# Reading an antibody interface with a RelE/ParE family toxin

The target is a type II toxin-antitoxin system RelE/ParE family toxin from Actinomycetota: MTGDGDPYLLAITPTARRQLTDHLPEAVAAAAHEFITGPLPDNPHRVGKRLRPPLEDRHSARRGTYRVVYRIDDETRTVTVLDIAHRRDAYRTRGWS

The starting binder is an antibody Fv, made of VH and VL: VH: QVQLQESGPGLVKPSETLSLTCTVSGFDLSDYFLHWVRQAPGKGLEWLGVIGALDSKHYNTPFTSRLTISVDTSKNQFSLKLSSVTAADTAVYYCARADDNALAHWGQGTLVTVSS VL: EIVLTQSPDFQSVTPKEKVTITCRASQSVHKHLHWYQQKPDQSPKLLIKHASTLISGIPSRFSGSGSGTDFTLTINSLEAEDAATYYCQQSEGPQDTFGQGTKLEIK

This is the structural model for those sequences.
């Protein structure tokens, strides 16, 4: 198996799972769910970029108003979703929110 | 404590669908890879498939057209359906939870006999 | 598919002897190789994960070694309760596989 036939198996941390179910706006959560269950496991190396040291064992995929942080294990063909960050949190500043 | 228990009918007629449920306790099944494994009488262990997060799954290749694994988190259950069974599907069926990709927790197993 | 071939298929052994069981993979599985014990009419029991990590509660007479394609389970001083069938299993590929099993009996 060269990996071009089968999608990767998904794991998700409790934190990221709660973000999908509880914290993200409904439309953002639906879009993240579609990305996480489709493009991400289909080609995890292409849909995001490896993070800089010291987090280079992780990848990030930026999708407009959110990003998905994940880990790829090619030996077990598993993608672990670690975190989903909503861009609105990144715009918080003193006196503006 | 972690527990898994298989349930379902012990006798299934040929050409029908074998349907089994694994009920779990002591853990949140949404956080783990969950497996089905079977063992024909007097034979070795045969891996059937795994289900992970958000309905992601892999099946053993000979079973891909007949096997469905699914999860019901509200009932603390995951299930196996195997369609179009024959006598070759007679086996003890086990559910298992992986820890770090090794099958650390197993159900007691349930015998399913396919007999006309 | 990654095929695991165990050796021997069957072994009759005297208590207190050292027993070695091998598992060979058709391609590298790195260290993603696990060992199970199954006694008659019981579920399999995980002994060793990732080639060499002994599971909590398993007697220290059990050990595992190897990486890549060649793996060994060792029982350093066999006890009567160790009569069982032993399986290796790999979790490297998208599909897991088991070896065919090695049955140990007491003489």
């Amino acid at each position: 198996m060269t990996g071009d036939g089968d999608p990767y198996l998904l794991a998700i941390t409790p934190t990221a799972r709660r973000q999908l179910t509880d914290h993200l706006p409904e439309a953002v959560a639906a879009a993240a769910h579609e990305f996480i269950t489709g493009p991400l496991p289909d080609n995890p190396h292409r849909v995001g970029k490896r993070l800089r040291p010291p987090l280079e064992d992780r990848h990030s995929a930026r999708r407009g108003t959110y990003r998905v942080v994940y880990r790829i294990d090619d030996e077990t063909r598993t993608v672990t979703v670690l975190d989903i960050a909503h861009r609105r949190d990144a715009y918080r500043t003193r006196g503006w929110s | 404590q972690v527990q898994l228990q298989e349930s379902g009918p012990g006798l299934v007629k040929p050409s029908e669908t074998l349907s089994l449920t694994c009920t779990v306790s002591g853990f949140d099944l949404s956080d783990y890879f969950l497996h089905w494994v079977r063992q024909a009488p007097g034979k070795g262990l045969e891996w059937l498939g795994v289900i992970g997060a958000l309905d992601s799954k892999h099946y053993n290749t000979p079973f891909t057209s007949r096997l469905t694994i699914s999860v019901d988190t509200s009932k603390n259950q995951f299930s196996l359906k195997l369609s179009s069974v024959t006598a070759a599907d007679t086996a003890v069926y086990y559910c298992a939870r992986a820890d770090d990709n090794a099958l650390a927790h197993w159900g007691q197993g349930t015998l399913v006999t396919v007999s006309s | 598919e990654i095929v695991l071939t165990q050796s021997p298929d069957f072994q009759s052994v005297t208590p207190k002897e050292k027993v070695t069981i091998t598992c060979r993979a058709s391609q590298s599985v790195h260290k993603h190789l696990h060992w199970y014990q199954q006694k008659p009419d019981q579920s399999p029991k995980l002994l060793i994960k990732h080639a060499s990590t002994l599971i909590s509660g398993i007697p220290s007479r059990f050990s595992g070694s190897g990486s890549g394609t060649d793996f060994t389970l060792t029982i350093n001083s066999l006890e009567a309760e160790d009569a069982a069938t032993y399986y290796c299993q790999q979790s490297e590929g998208p599909q897991d596989t088991f070896g065919q099993g090695t049955k140990l009996e007491i003489k």

Numbering is sequential along each chain, not by an antibody scheme. Binder residues are marked VH or VL, and all others belong to the target. Every structure and binding effect here comes from computation rather than measurement.

The site centres on the target strand from Leu9 to Ile12, which is covered by VH Phe33 and CDR-H2. On one side lie helices, where Arg17 pairs with the aspartates of CDR-H1 and VH Leu54 rests against His33, Ile36 and Thr37. On the other, VL meets the loop carrying Glu75 and Thr76.

## Candidate 1: VL p.His32Ile

After VL p.His32Ile, the predicted affinity for the target is higher. In CDR-L1, the histidine hydrogen-bonds to Glu75 and leans on Thr76, whereas isoleucine gives up the bond and lies against both. The effects spread: among other shifts, VH Asn101 reaches Thr76, VH Leu54 reaches Leu20, and the charge of VL Glu92 no longer sits close to Glu75. Better packing and less repulsion may outweigh the lost bond. The mutation is carried forward.

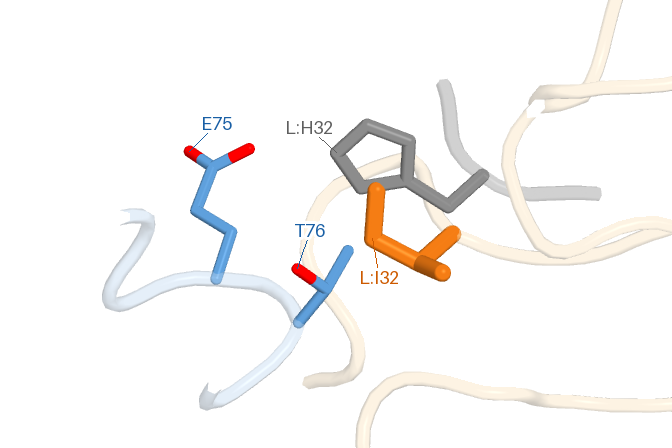
VL p.His32Ile, with the old side chain in gray, the new one in orange, and target Glu75 and Thr76 in blue. Dashes in these pictures mark polar contacts in a single prediction; the text counts only contacts that most of the models share.

## Candidate 2: VL p.His30Ser

Computed affinity following VL p.His30Ser turns out essentially unchanged. This CDR-L1 position trades packing against Glu75 for a hydrogen bond to it, while VL Glu92 loses its own contact with Glu75. The exchange appears roughly even, and the histidine stays.

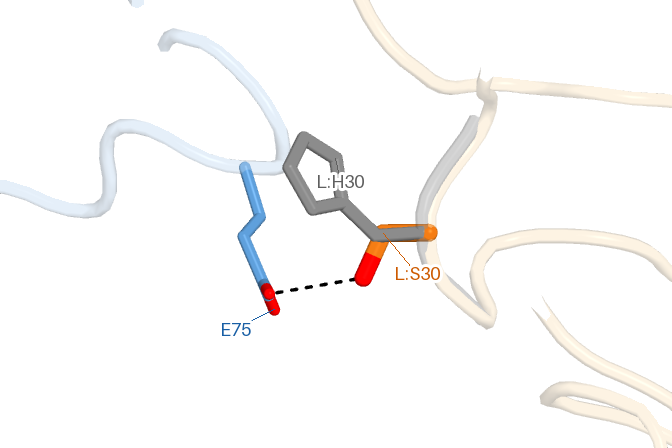
VL p.His30Ser beside target Glu75.

## Candidate 3: VH p.Ala53Leu

The VH p.Ala53Leu variant's modelled affinity, compared with that of the best design so far, is far lower. The alanine in CDR-H2 makes a main-chain hydrogen bond with Leu10 and nestles against Leu10, Ala11 and Ile12. With leucine, the binder cannot be placed reliably. I suspect that backbones this close leave no room for a larger side chain.

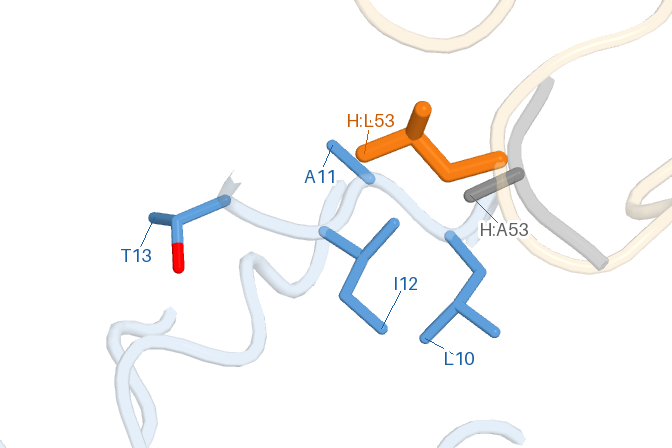
VH p.Ala53Leu laid onto the earlier design's pose, with target Leu10 through Thr13.

## Candidate 4: VH p.Leu54Lys

If VH p.Leu54Lys were made, binding would be expected to suffer badly. In the best design so far, this CDR-H2 leucine sits against Leu20, His33 and Thr37 on the target's helices. The lysine variant yields no trustworthy complex, plausibly because it would bury a charge on a surface suited to a hydrocarbon side chain.

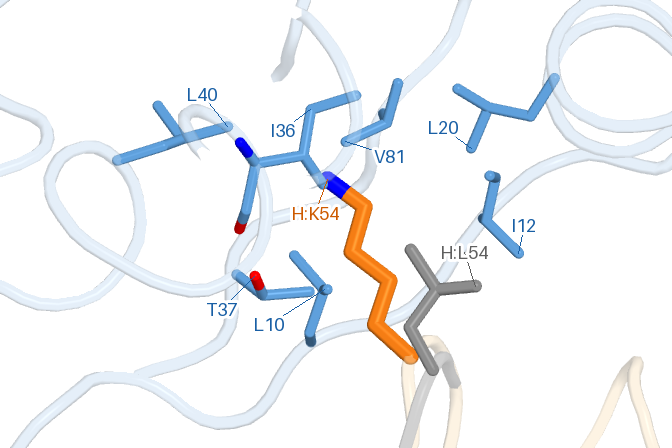
VH p.Leu54Lys superimposed on the earlier pose, near target Leu20, Ile36 and Thr37.

## Candidate 5: VH p.Gly52Tyr

Here's the takeaway for VH p.Gly52Tyr: predicted binding deteriorates sharply. The glycine only grazes Leu9 and Leu10, yet tyrosine leaves the binding mode uncertain. Sparse contact need not mean spare room: having no side chain may be what lets CDR-H2 approach the strand.

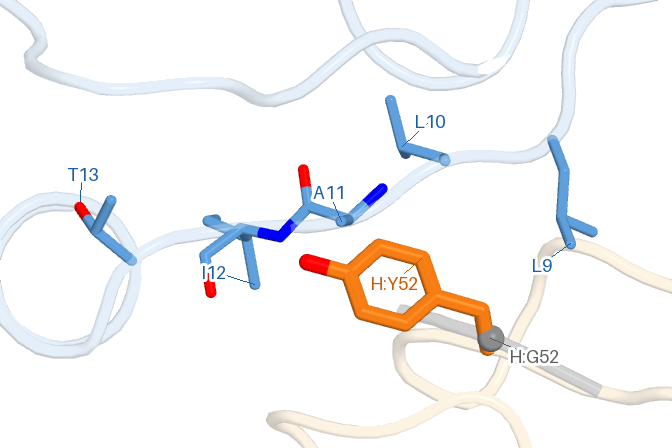
VH p.Gly52Tyr placed on the earlier pose, along target Leu9 through Thr13.

## Candidate 6: VL p.Glu92Phe

The binder is altered by VL p.Glu92Phe, and its modelled grip tightens. Both side chains rest against Glu75 from CDR-L3, but phenylalanine offers a broad, neutral face, presumably an easier neighbour for an acid. VL His30 regains its hydrogen bond to Glu75, VL Gly93 forms a main-chain bond with it, and VH Ser56 touches Leu9 again. VL Ile32 lets go of Thr76, and VH His58 no longer packs against Pro7. The phenylalanine joins VL Ile32 in the best design so far.

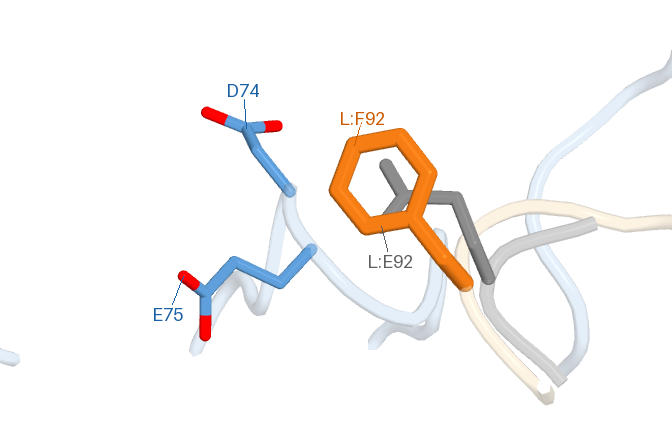
VL p.Glu92Phe with target Asp74 and Glu75.

## Candidate 7: VL p.His30Ser

After VL p.His30Ser, now alongside VL Phe92, the predicted affinity is about the same. Serine keeps the hydrogen bond to Glu75 but lacks the histidine's packing. In both backgrounds, then, the ring seems dispensable, though removing it brings no gain and the mutation is not kept.

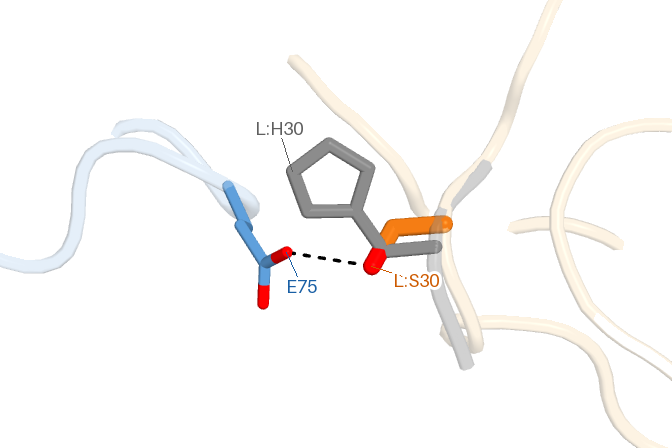
VL p.His30Ser facing target Glu75.

## Candidate 8: VH p.Ala53Lys

Computed affinity following VH p.Ala53Lys turns out much lower. The alanine's snug fit along Leu10 to Ile12 gives way to a complex that cannot be modelled with confidence. Since charged lysine and nonpolar leucine fare alike, size is the likelier common cause.

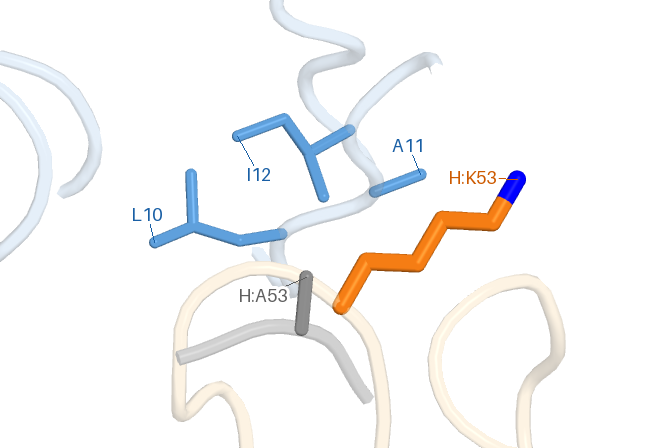
VH p.Ala53Lys laid onto the earlier pose, with target Leu10, Ala11 and Ile12.

## Candidate 9: VH p.Phe33Ile

The VH p.Phe33Ile variant's predicted affinity falls far below that of the best design so far. From CDR-H1, the phenylalanine spans Leu9, Leu10 and Ala11 and extends to Thr78 on another strand. Isoleucine gives no dependable placement. It is hydrophobic too, but its short, branched shape probably cannot cover what the flat ring does.

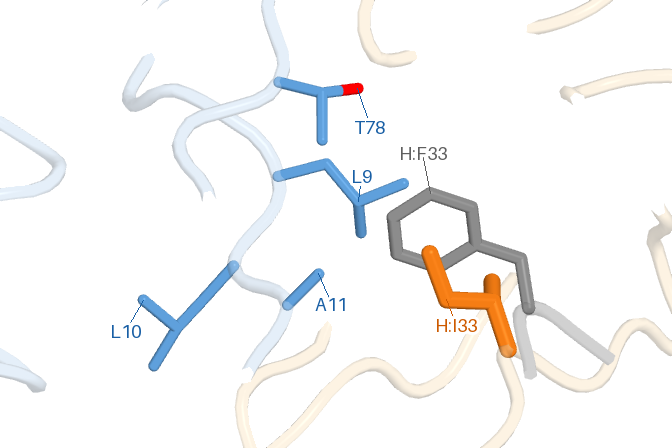
VH p.Phe33Ile with target Leu9, Leu10, Ala11 and Thr78.

## Candidate 10: VH p.Asp31Met

If VH p.Asp31Met were made, binding would be expected to weaken. The aspartate in CDR-H1 forms a salt bridge with Arg17. Methionine instead lies against Pro14 and Arg17, and VH Ser30 loses touch with the arginine. The new nonpolar contact apparently does not repay the lost charge pairing.

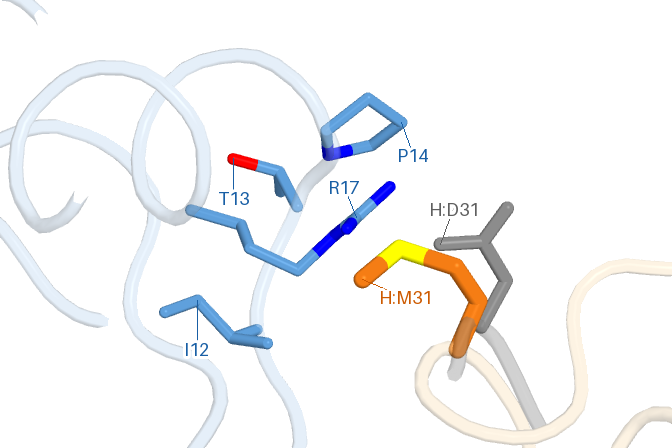
VH p.Asp31Met near target Pro14 and Arg17.

## Candidate 11: VH p.His58Tyr

The takeaway for VH p.His58Tyr is that modelled binding deteriorates severely. This CDR-H2 histidine hydrogen-bonds to the backbone of Pro7 while resting on Leu9. With tyrosine, no convincing arrangement emerges. Its hydroxyl lies farther out than the histidine's ring nitrogens, so it may be unable to make that bond without displacing the loop.

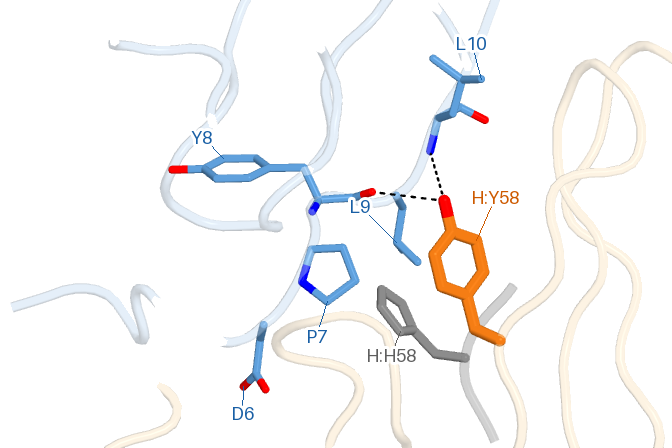
VH p.His58Tyr beside target Asp6 through Leu10.

## Candidate 12: VH p.Ser56Phe

The binder is altered by VH p.Ser56Phe, and its predicted grip loosens greatly. The serine, also in CDR-H2, tucks against Leu9 and Leu10 and hydrogen-bonds to the Leu10 backbone. The variant's position on the target is unresolved, but phenylalanine has no hydroxyl to offer and probably crowds the strand.

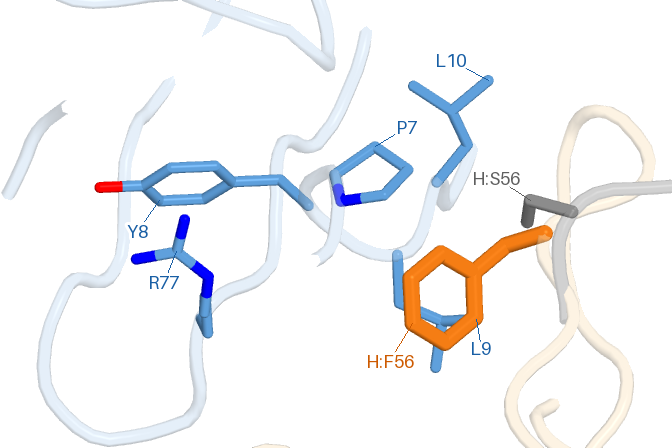
VH p.Ser56Phe superimposed on the earlier pose, with target Pro7 through Leu10 and Arg77.

## Candidate 13: VH p.Asp28Phe

After VH p.Asp28Phe, the computed affinity is about the same. A salt bridge from CDR-H1 to Arg17 disappears, and the phenylalanine finds no lasting partner. The contacts alone do not explain why this costs so little; perhaps VH Asp31 is enough to satisfy the arginine. The aspartate stays.

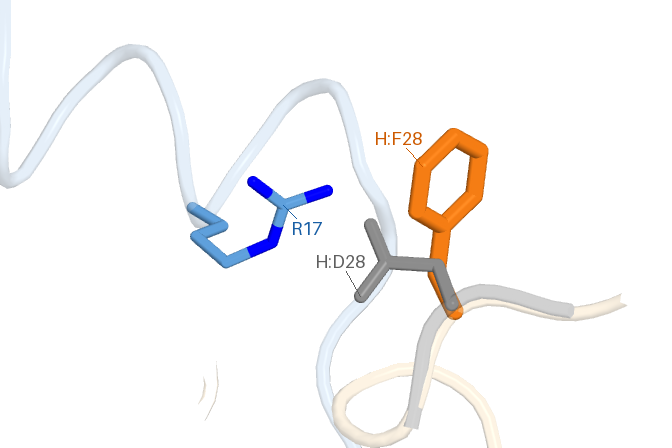
VH p.Asp28Phe with target Arg17.

## Candidate 14: VH p.Phe33Leu

Predicted affinity following VH p.Phe33Leu turns out far lower. Leucine still touches Leu9 but loses the ring's contacts with Leu10, Ala11 and Thr78. Together with the isoleucine variant, this suggests that the position needs aromatic breadth as well as hydrophobicity.

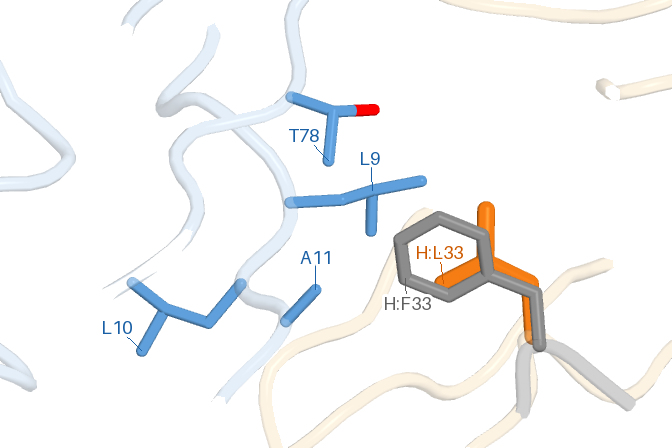
VH p.Phe33Leu with target Leu9, Leu10, Ala11 and Thr78.

## Candidate 15: VL p.Gly93Tyr

Compared with the best design so far, the VL p.Gly93Tyr variant has much lower modelled affinity. The glycine in CDR-L3 bonds to Glu75, backbone to backbone. Tyrosine loses that bond and reaches Thr2 and Gly3 instead, while VL His30 also parts from Glu75. Some new packing in VH does not compensate. Glycine probably permits a loop shape that keeps VL seated on Glu75.

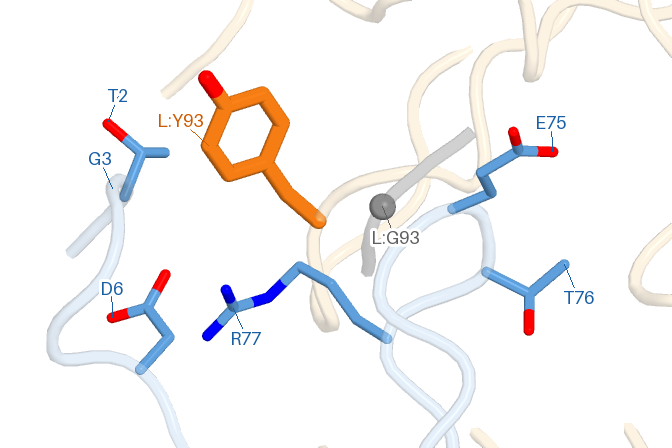
VL p.Gly93Tyr among target Thr2, Gly3, Asp6 and Glu75 through Arg77.

## Candidate 16: VH p.Asp31Glu

If VH p.Asp31Glu were made, predicted binding would be largely untouched. Glutamate preserves the salt bridge to Arg17, although VH Ser30 loses its contact there, just as it does with methionine. That comparison points to negative charge as what matters at VH position 31. With nothing gained, aspartate is retained.

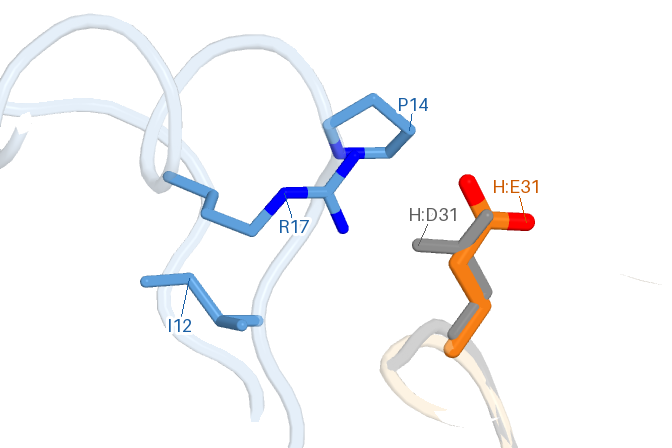
VH p.Asp31Glu near target Ile12, Pro14 and Arg17.

## Candidate 17: VL p.Gln95Arg

Here's the takeaway for VL p.Gln95Arg: computed binding improves. The glutamine in CDR-L3 hardly reaches Asp6, whereas the longer, positively charged arginine forms a salt bridge with it. VH His58 also settles against Pro7 again. The new charge pair is the likeliest source of the gain, and the mutation is carried forward.

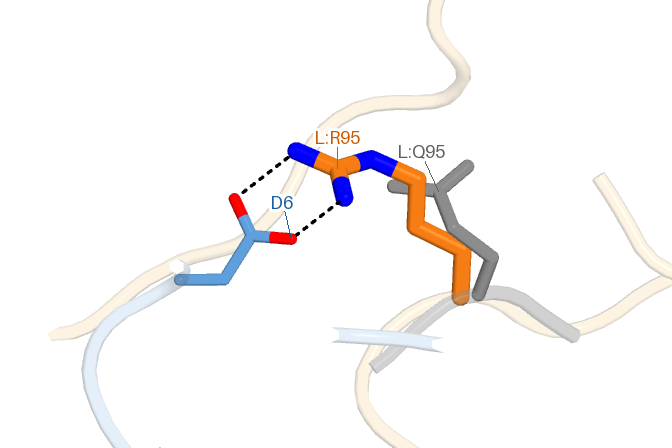
VL p.Gln95Arg with target Asp6.

## Candidate 18: VH p.Gly52Tyr

The binder, now carrying VL Arg95, is altered by VH p.Gly52Tyr, and its modelled grip loosens drastically. Once more, replacing the glycine that skims Leu9 and Leu10 leaves no well-defined complex. The added salt bridge in VL does not rescue what is probably a clash or a distortion in CDR-H2.

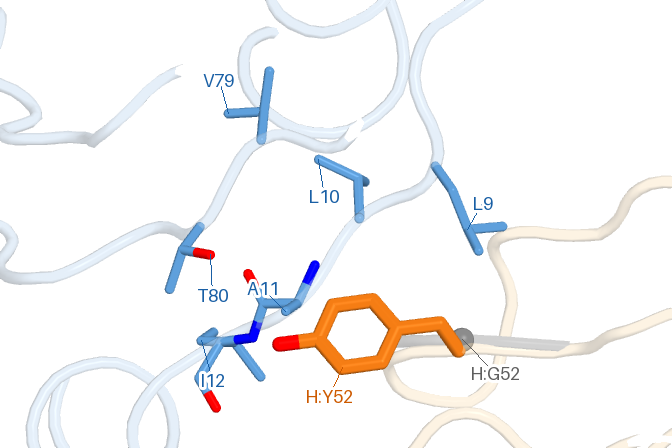
VH p.Gly52Tyr laid onto the earlier pose, with target Leu9 through Ile12, Val79 and Thr80.

## The resulting design

The best design overall carries VL p.His32Ile + p.Glu92Phe + p.Gln95Arg and is predicted to bind far better than the start.

Its sequence is: VH: QVQLQESGPGLVKPSETLSLTCTVSGFDLSDYFLHWVRQAPGKGLEWLGVIGALDSKHYNTPFTSRLTISVDTSKNQFSLKLSSVTAADTAVYYCARADDNALAHWGQGTLVTVSS VL: EIVLTQSPDFQSVTPKEKVTITCRASQSVHKILHWYQQKPDQSPKLLIKHASTLISGIPSRFSGSGSGTDFTLTINSLEAEDAATYYCQQSFGPRDTFGQGTKLEIK

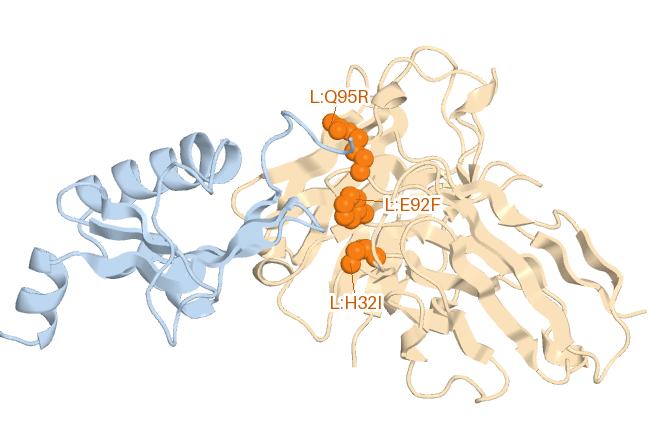
The whole final complex, with the target in pale blue, the binder in pale orange, and side chains that differ from the start as orange spheres.

## What this target wants from a binder

The predictions favor a close fit along the Leu9 to Ile12 strand. That means an aromatic ring at VH Phe33, minimal bulk at VH Gly52 and VH Ala53, and side chains that hydrogen-bond to the target backbone at VH Ser56 and VH His58. Hydrophobic VH Leu54 extends the interface onto the helices. Opposite Arg17, either acid serves at VH position 31, while the acid at VH position 28 appears optional.

Around Glu75, the models prefer uncharged packing from VL Ile32 and VL Phe92, with VL Gly93 supplying a main-chain bond and either histidine or serine at VL position 30. They also favor a long, basic side chain at VL position 95 to meet Asp6.

The changes to avoid, on these predictions, are added bulk in CDR-H2, a lysine in place of VH Leu54, an aliphatic substitute for VH Phe33, loss of the charge at VH position 31, an acid at VL position 92, and a large residue in place of VL Gly93.